# A helical minibinder against a Planktosalinus lacus beta barrel

The binder covers a sheet of mixed polar and hydrophobic side chains, bordered by loops and a short helix that carries both acidic and nonpolar residues. This surface belongs to the transferrin-binding protein B C-lobe/N-lobe beta barrel domain-containing protein of Planktosalinus lacus.

Target: MACSSDDGNSDGDSGTQLYANFDLSGGGLEQGFYEGENPLVAINTNPEEGATVNWSTTRPSDEDPFWRLDIASAEGANYPLTVGTYTLGNIDDFIDGNADFYVAFQSYDVPPESLPYLWGGLGDVQGTLTVTEIQTGVLENGTMDIISGTFEFTASDNNIDGTINQPPLDDIIVTNGEFRAKMGTF

Starting design, a two-helix minibinder of 63 residues: SKKKMEILLRVHLLLLDEVREIIEEEMKKKGKSKEETQEVIAKFQAGLHQPFFKKIKKLREEE

In silico complex, binder last:
Amino acid sequence: MACSSDDGNSDGDSGTQLYANFDLSGGGLEQGFYEGENPLVAINTNPEEGATVNWSTTRPSDEDPFWRLDIASAEGANYPLTVGTYTLGNIDDFIDGNADFYVAFQSYDVPPESLPYLWGGLGDVQGTLTVTEIQTGVLENGTMDIISGTFEFTASDNNIDGTINQPPLDDIIVTNGEFRAKMGTF
Amino acid sequence: SKKKMEILLRVHLLLLDEVREIIEEEMKKKGKSKEETQEVIAKFQAGLHQPFFKKIKKLREEE
């Protein structure tokens, strides 16, 4: 696949380099530049339920601190993905039609036996994701494309009713998000 | 209710990570590439999202 692990030294726009990165502040987290690995947009299609679009990236689980970013929709929303700007929100915003995707960011840099910290999900989210380019391709078992874009958002601790964190964590702020991801239909 | 939705969301997100970790470990043992591994992970995680979202909507509607 064009997104294989052999592309560690692309000097220019080879078309095979995939990435996801952003700047993060707040949340009591280490502030600065965050890089994800193996970004993938998964489009699940089902004749009865339509498409589900999940965009995700993570730090490799064998590196500390581990974290995961998910940006997702369901029920055919945003399928097919096209170039344009999409709004981000929490799960309620998405269900109410006030956002095109919902966001969840998890940090596993937590005390032993604790659940990961979570921003977004049911916590407040405000932001955008912009798809800037889609490069199409065809594979023997389906279509695999490359999608590029940018994102930014703020997200509040998922701990709305004090169920998990005491006191609630500070908001996170994500800026200068960018990605070049493999897009697969499953 | 909100508490049920929060619990379901937390379980869903933890399960996505557990599935990724298990698949990475098994595919590494089989000498599969990172790309092949990511595609298998994506397929499983996408399959988990559909039933999760059905339940989250149902819980929300029961309010």

Every structure here is predicted, and every binding outcome is inferred from those models without any measurement. Each trial mutates the template, meaning the best design so far, and is compared with it.

## Helix 2 and the target's charged patches

Trial 1 evaluates M5L, E35F and F53Y, and the result is a looser predicted binder than the template. L5 still rests on target L122, F35 replaces a salt bridge to target K182 with packing on K182 and M144, and Y53 loses contact with target Y102. The lost charge pair or the added hydroxyl could be responsible. The starting design remains the template.

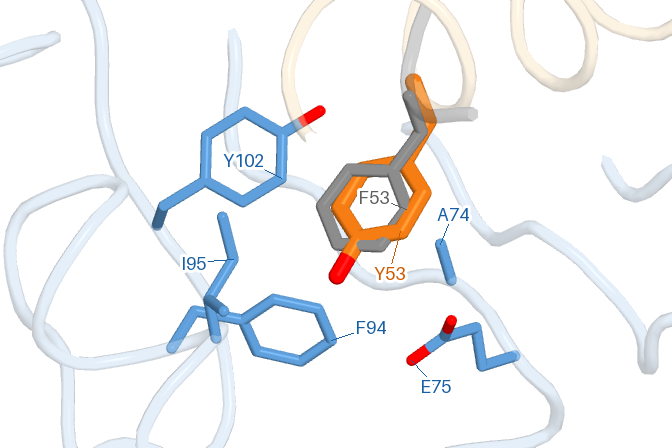
F53Y beside target A74, E75, F94, I95 and Y102, with the old side chain gray, the new one orange and target residues blue. Dashes in these pictures mark polar contacts in a single prediction; the text follows the consensus of the predictions, so the two can differ.

In trial 2, D17N, Q45E and A46S seem to leave predicted affinity intact. Binder position 17 shifts from target Y108 to F66, E45 turns a hydrogen bond with target R68 into a salt bridge, and S46 only grazes target N44, where alanine packs. Gains and losses may cancel, and none of these mutations is kept.

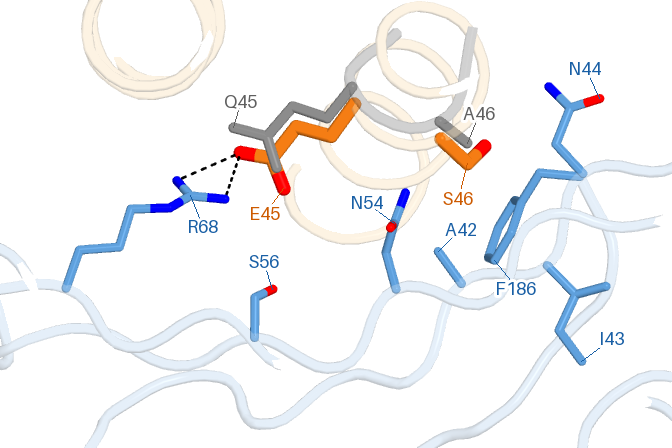
A46S and Q45E near target A42, N44, N54, R68 and F186.

With E21K and E35D in trial 3, the binder's modelled hold on the target tightens. Position 21 has no steady target contact before or after, and the shorter D35 keeps the salt bridge to target K182. Binder E6 gains a hydrogen bond to target T163, while binder E39 loses its own bridge to K182. These contacts do not readily explain the gain. Both mutations enter the template.

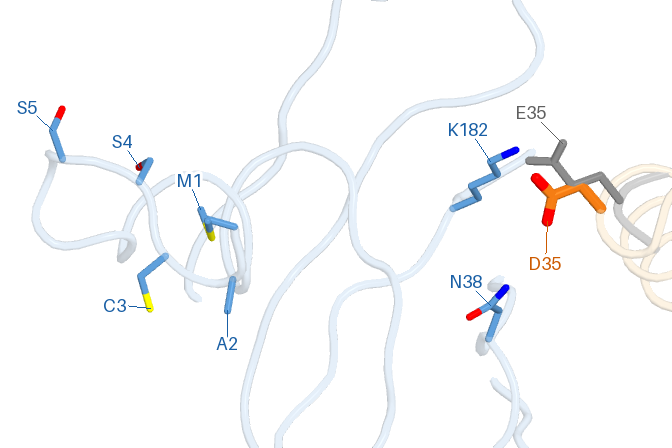
E35D near target N38 and K182.

Trial 4 tests K34D and R60E, and the variant is predicted to bind more loosely than the template. Position 34 loses only a glancing contact with target E37. Binder R60, however, forms salt bridges with target D92 and D96, whereas E60 puts a negative charge beside D92. Repulsion from this acidic helix is a likely cause, and the pair is dropped.

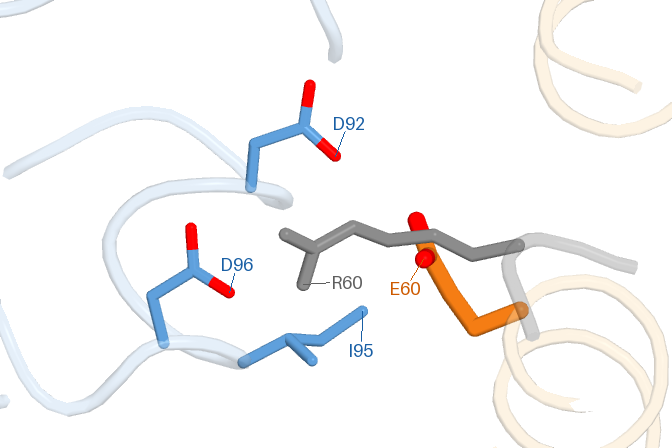
R60E beside target D92, I95 and D96.

In trial 5, K43F and I56K seem to diminish predicted affinity sharply. In the template, K43 lies against target F186 and I56 brushes target I91 and I95. The variant cannot be placed reliably on the target, so its contacts are unknown. A lysine beside those isoleucines may be costly, but that is conjecture. The template stands.

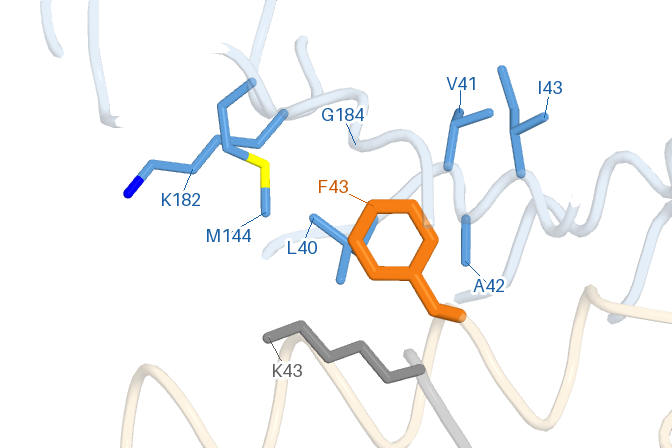
K43F, laid onto the template's pose, near target L40, A42, M144 and K182.

With I56L and K57E in trial 6, the computed hold loosens. L56 gains packing against target I91, but E57 faces target E75 with a like charge where lysine forms a salt bridge. The charge reversal probably outweighs the added packing, and neither mutation is retained.

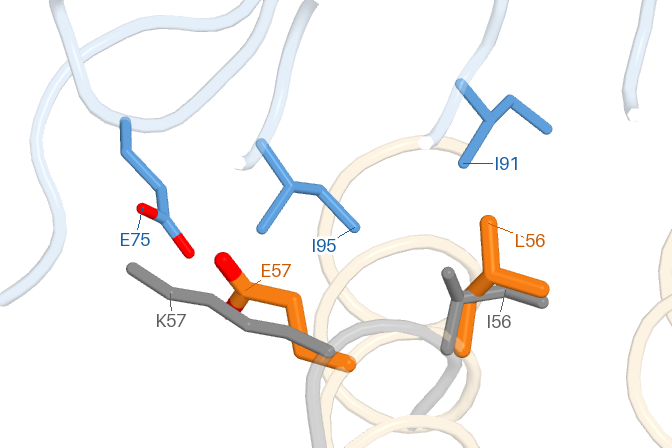
K57E and I56L beside target E75, I91 and I95.

## The central sheet

Trial 7 examines L9F and F53I, and the result is a weaker predicted binder than the template. F9 keeps leucine's contacts with target I91, L118 and G121 and adds Y102. I53 retains target A74 and Y102 but no longer reaches E75, F94 or I95. The smaller, branched side chain may underfill that pocket, although F9 could also contribute. Both are discarded.

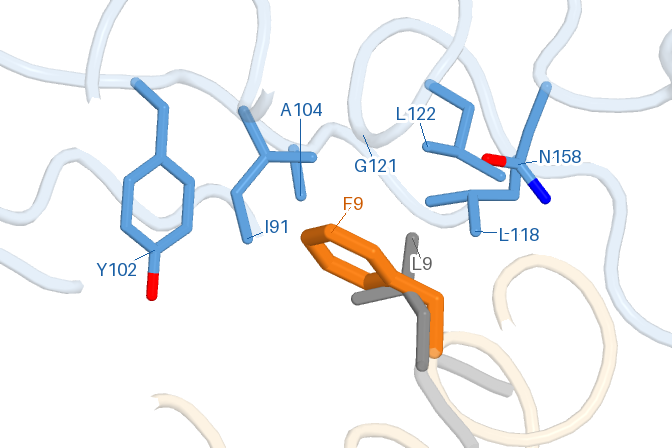
L9F among target I91, Y102, L118 and G121.

In trial 8, R20W, Q45N and F52I appear to reduce computed affinity greatly. W20 exchanges an unfavorable approach to target R68 for packing on target R59. N45, shorter than glutamine, loses the hydrogen bonds to target S56 and R68, and I52 gives up a faint contact with target Y102. The lost hydrogen bonds are a plausible cause, though not an isolated one. The template is unchanged.

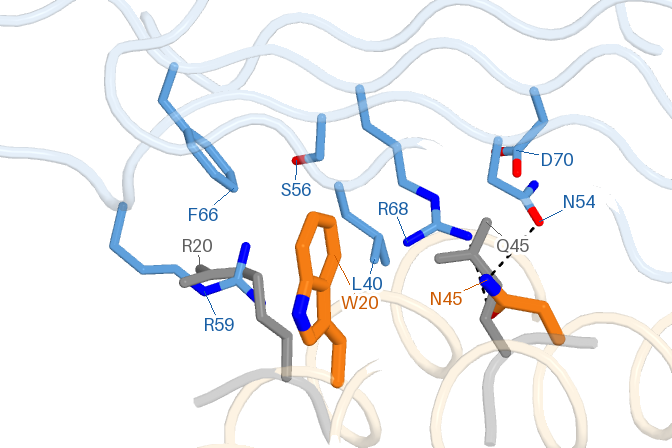
R20W and Q45N near target N54, S56, R59 and R68.

## Helix 1 and the loop around target I160

With E6F and A46V in trial 9, the predicted hold is essentially unchanged. F6 trades a hydrogen bond to target T163 for packing on L122, N158, T163 and I164, perhaps an even exchange. V46 sits on target A42 and N44, as alanine does. The variant is not adopted.

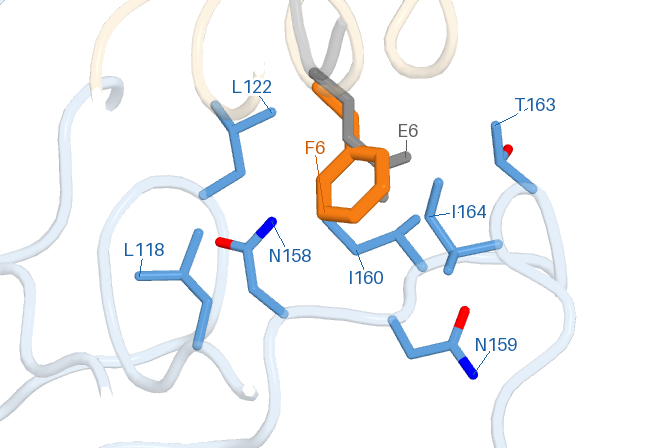
E6F among target L122, N158, I160, T163 and I164.

Trial 10 evaluates E6L, L13M and A46V, and the result is a tighter predicted binder than the template. L6 gives up the hydrogen bond to target T163 and settles against L122, N158 and I160. M13 keeps target Q106 but loses L118, and V46 keeps alanine's partners.

Because trial 9 also contains A46V, the difference points to L6, M13 or both. Leucine may fit between the target's nonpolar L122 and I160 better than a charged or aromatic side chain does. All three mutations join the template.

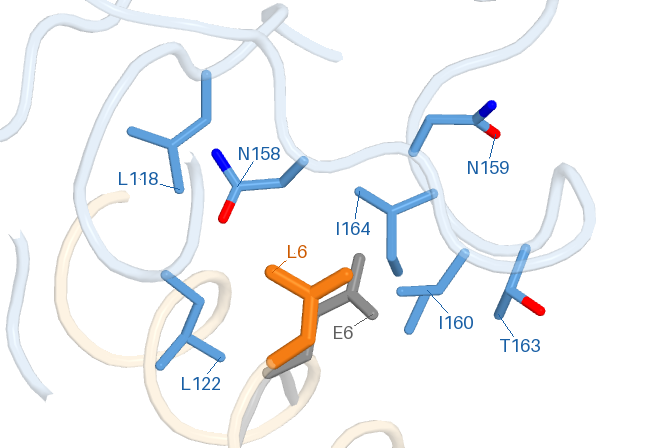
E6L among target L122, N158, I160 and T163.

In trial 11, K2M, L16F and K28E seem to diminish modelled affinity. M2 forfeits a salt bridge to target D92 and only skims L122 and I160. F16 packs against target L40 and R68, where leucine hardly reaches R68, and position 28 still has no steady partner. Losing the bridge to the acidic helix may explain the result, and the mutations are set aside.

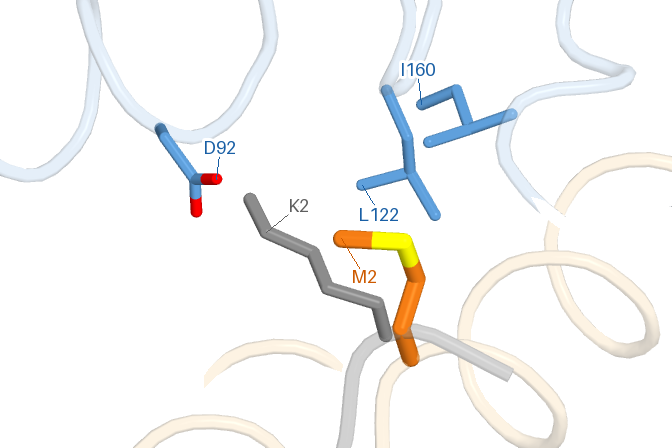
K2M near target D92, L122 and I160.

## The sheet and its bordering loops

With E24K, Q50S and F53M in trial 12, the computed hold stays about the same. K24 gains a hydrogen bond to the backbone of target S61, and position 50 moves its hydrogen bond from target N44 to E49. M53 preserves contact with target A74, F94, I95 and Y102, suggesting that a flexible nonpolar chain can stand in for the ring. The template stays as it is.

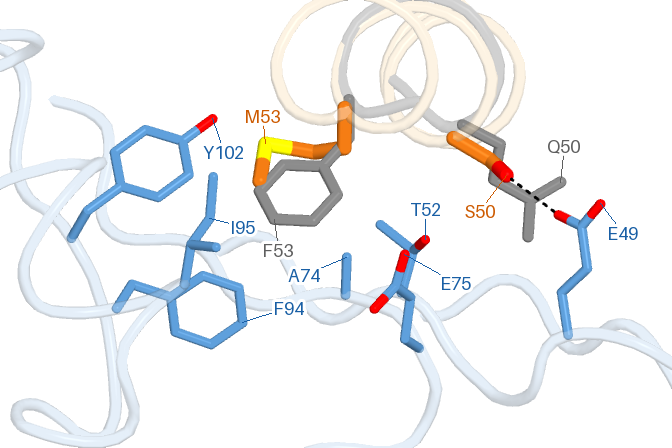
F53M and Q50S near target E49, A74, F94, I95 and Y102.

Trial 13 tests R10V and M13F, and the variant is predicted to bind about as tightly as the template. V10 loses arginine's hydrogen bond to the backbone of target P116, while position 13 moves from target Q106 to D70 and A104. The ring's packing may offset the lost bond. Neither mutation is carried forward.

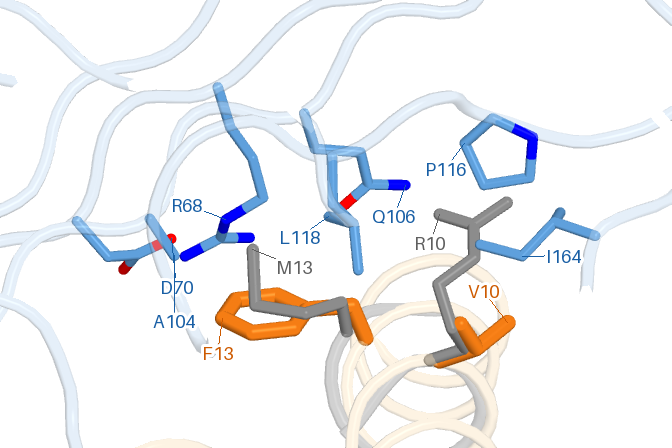
M13F and R10V near target D70, A104, Q106, P116 and I164.

In trial 14, K3F, K21N and Q50N appear to leave expected affinity intact. F3 rests on target T163, which lysine only brushes, and N21 comes lightly against target P65. N50 hydrogen-bonds to target T52 instead of N44, again suggesting that position 50 can use different polar partners. The template is retained.

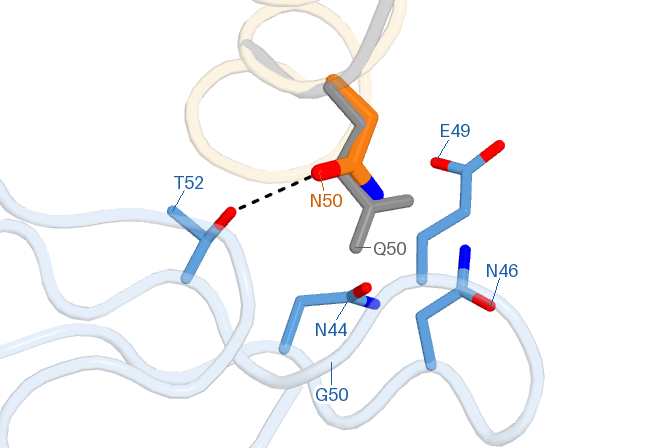
Q50N near target N44, E49 and T52.

With M13N, E24D and F52V in trial 15, the modelled hold loosens. N13 still touches target Q106 and adds a backbone hydrogen bond with it, position 24 remains without a steady partner, and V52 loses light contacts with target I91 and Y102. Reduced nonpolar bulk at 13 or 52 may be the cost, but the contacts do not settle this. The mutations are dropped.

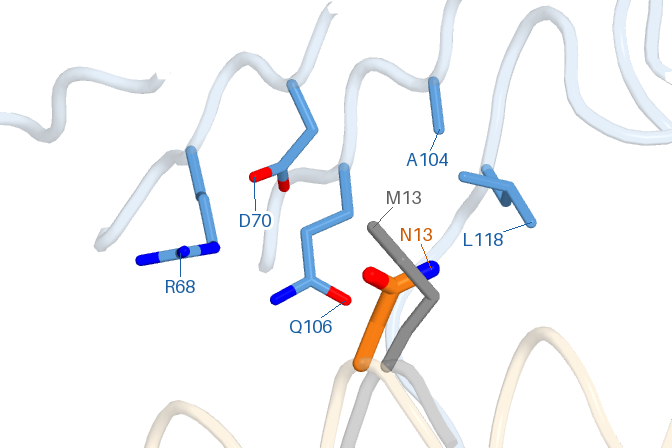
M13N near target D70, A104, Q106 and L118.

## The whole interface

The best design comes from trial 10. It carries E6L, L13M, E21K, E35D and A46V, has a confidently modelled interface, and is predicted to bind more tightly than the start.

Final design: SKKKMLILLRVHMLLLDEVRKIIEEEMKKKGKSKDETQEVIAKFQVGLHQPFFKKIKKLREEE

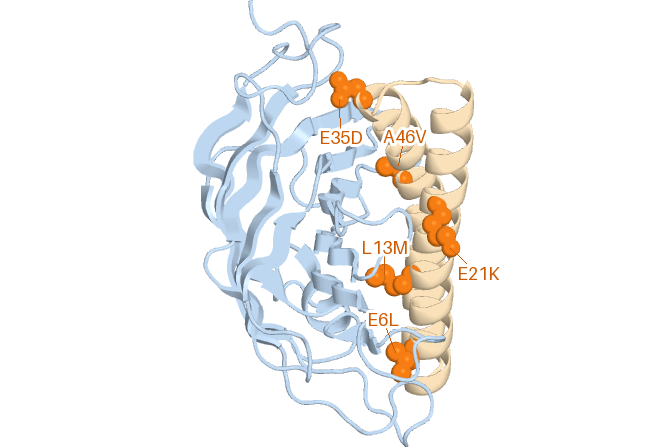
The final complex, with the target pale blue, the binder pale orange and side chains that differ from the start as orange spheres.

The predictions favor nonpolar side chains at binder positions 5, 6 and 9, gathered around target L122, with leucine at 6 in the best design. They also favor a sizeable hydrophobic residue at 13, and phenylalanine or methionine at 53 to span target A74, F94, I95 and Y102. Around this packing, they favor positive charges at binder 2, 57 and 60 facing target E75, D92 and D96, an acid at 35 for target K182, and a polar side chain at 45 long enough to reach target R68. Position 50 appears to accept several hydrogen-bonding residues.

The changes to avoid are acids at binder 57 or 60, loss of the lysine at 2, tyrosine or isoleucine at 53, smaller residues at 45 or 52, and the K43F and I56K pair. Each of these mutations is tested alongside others, so its individual cost remains an inference.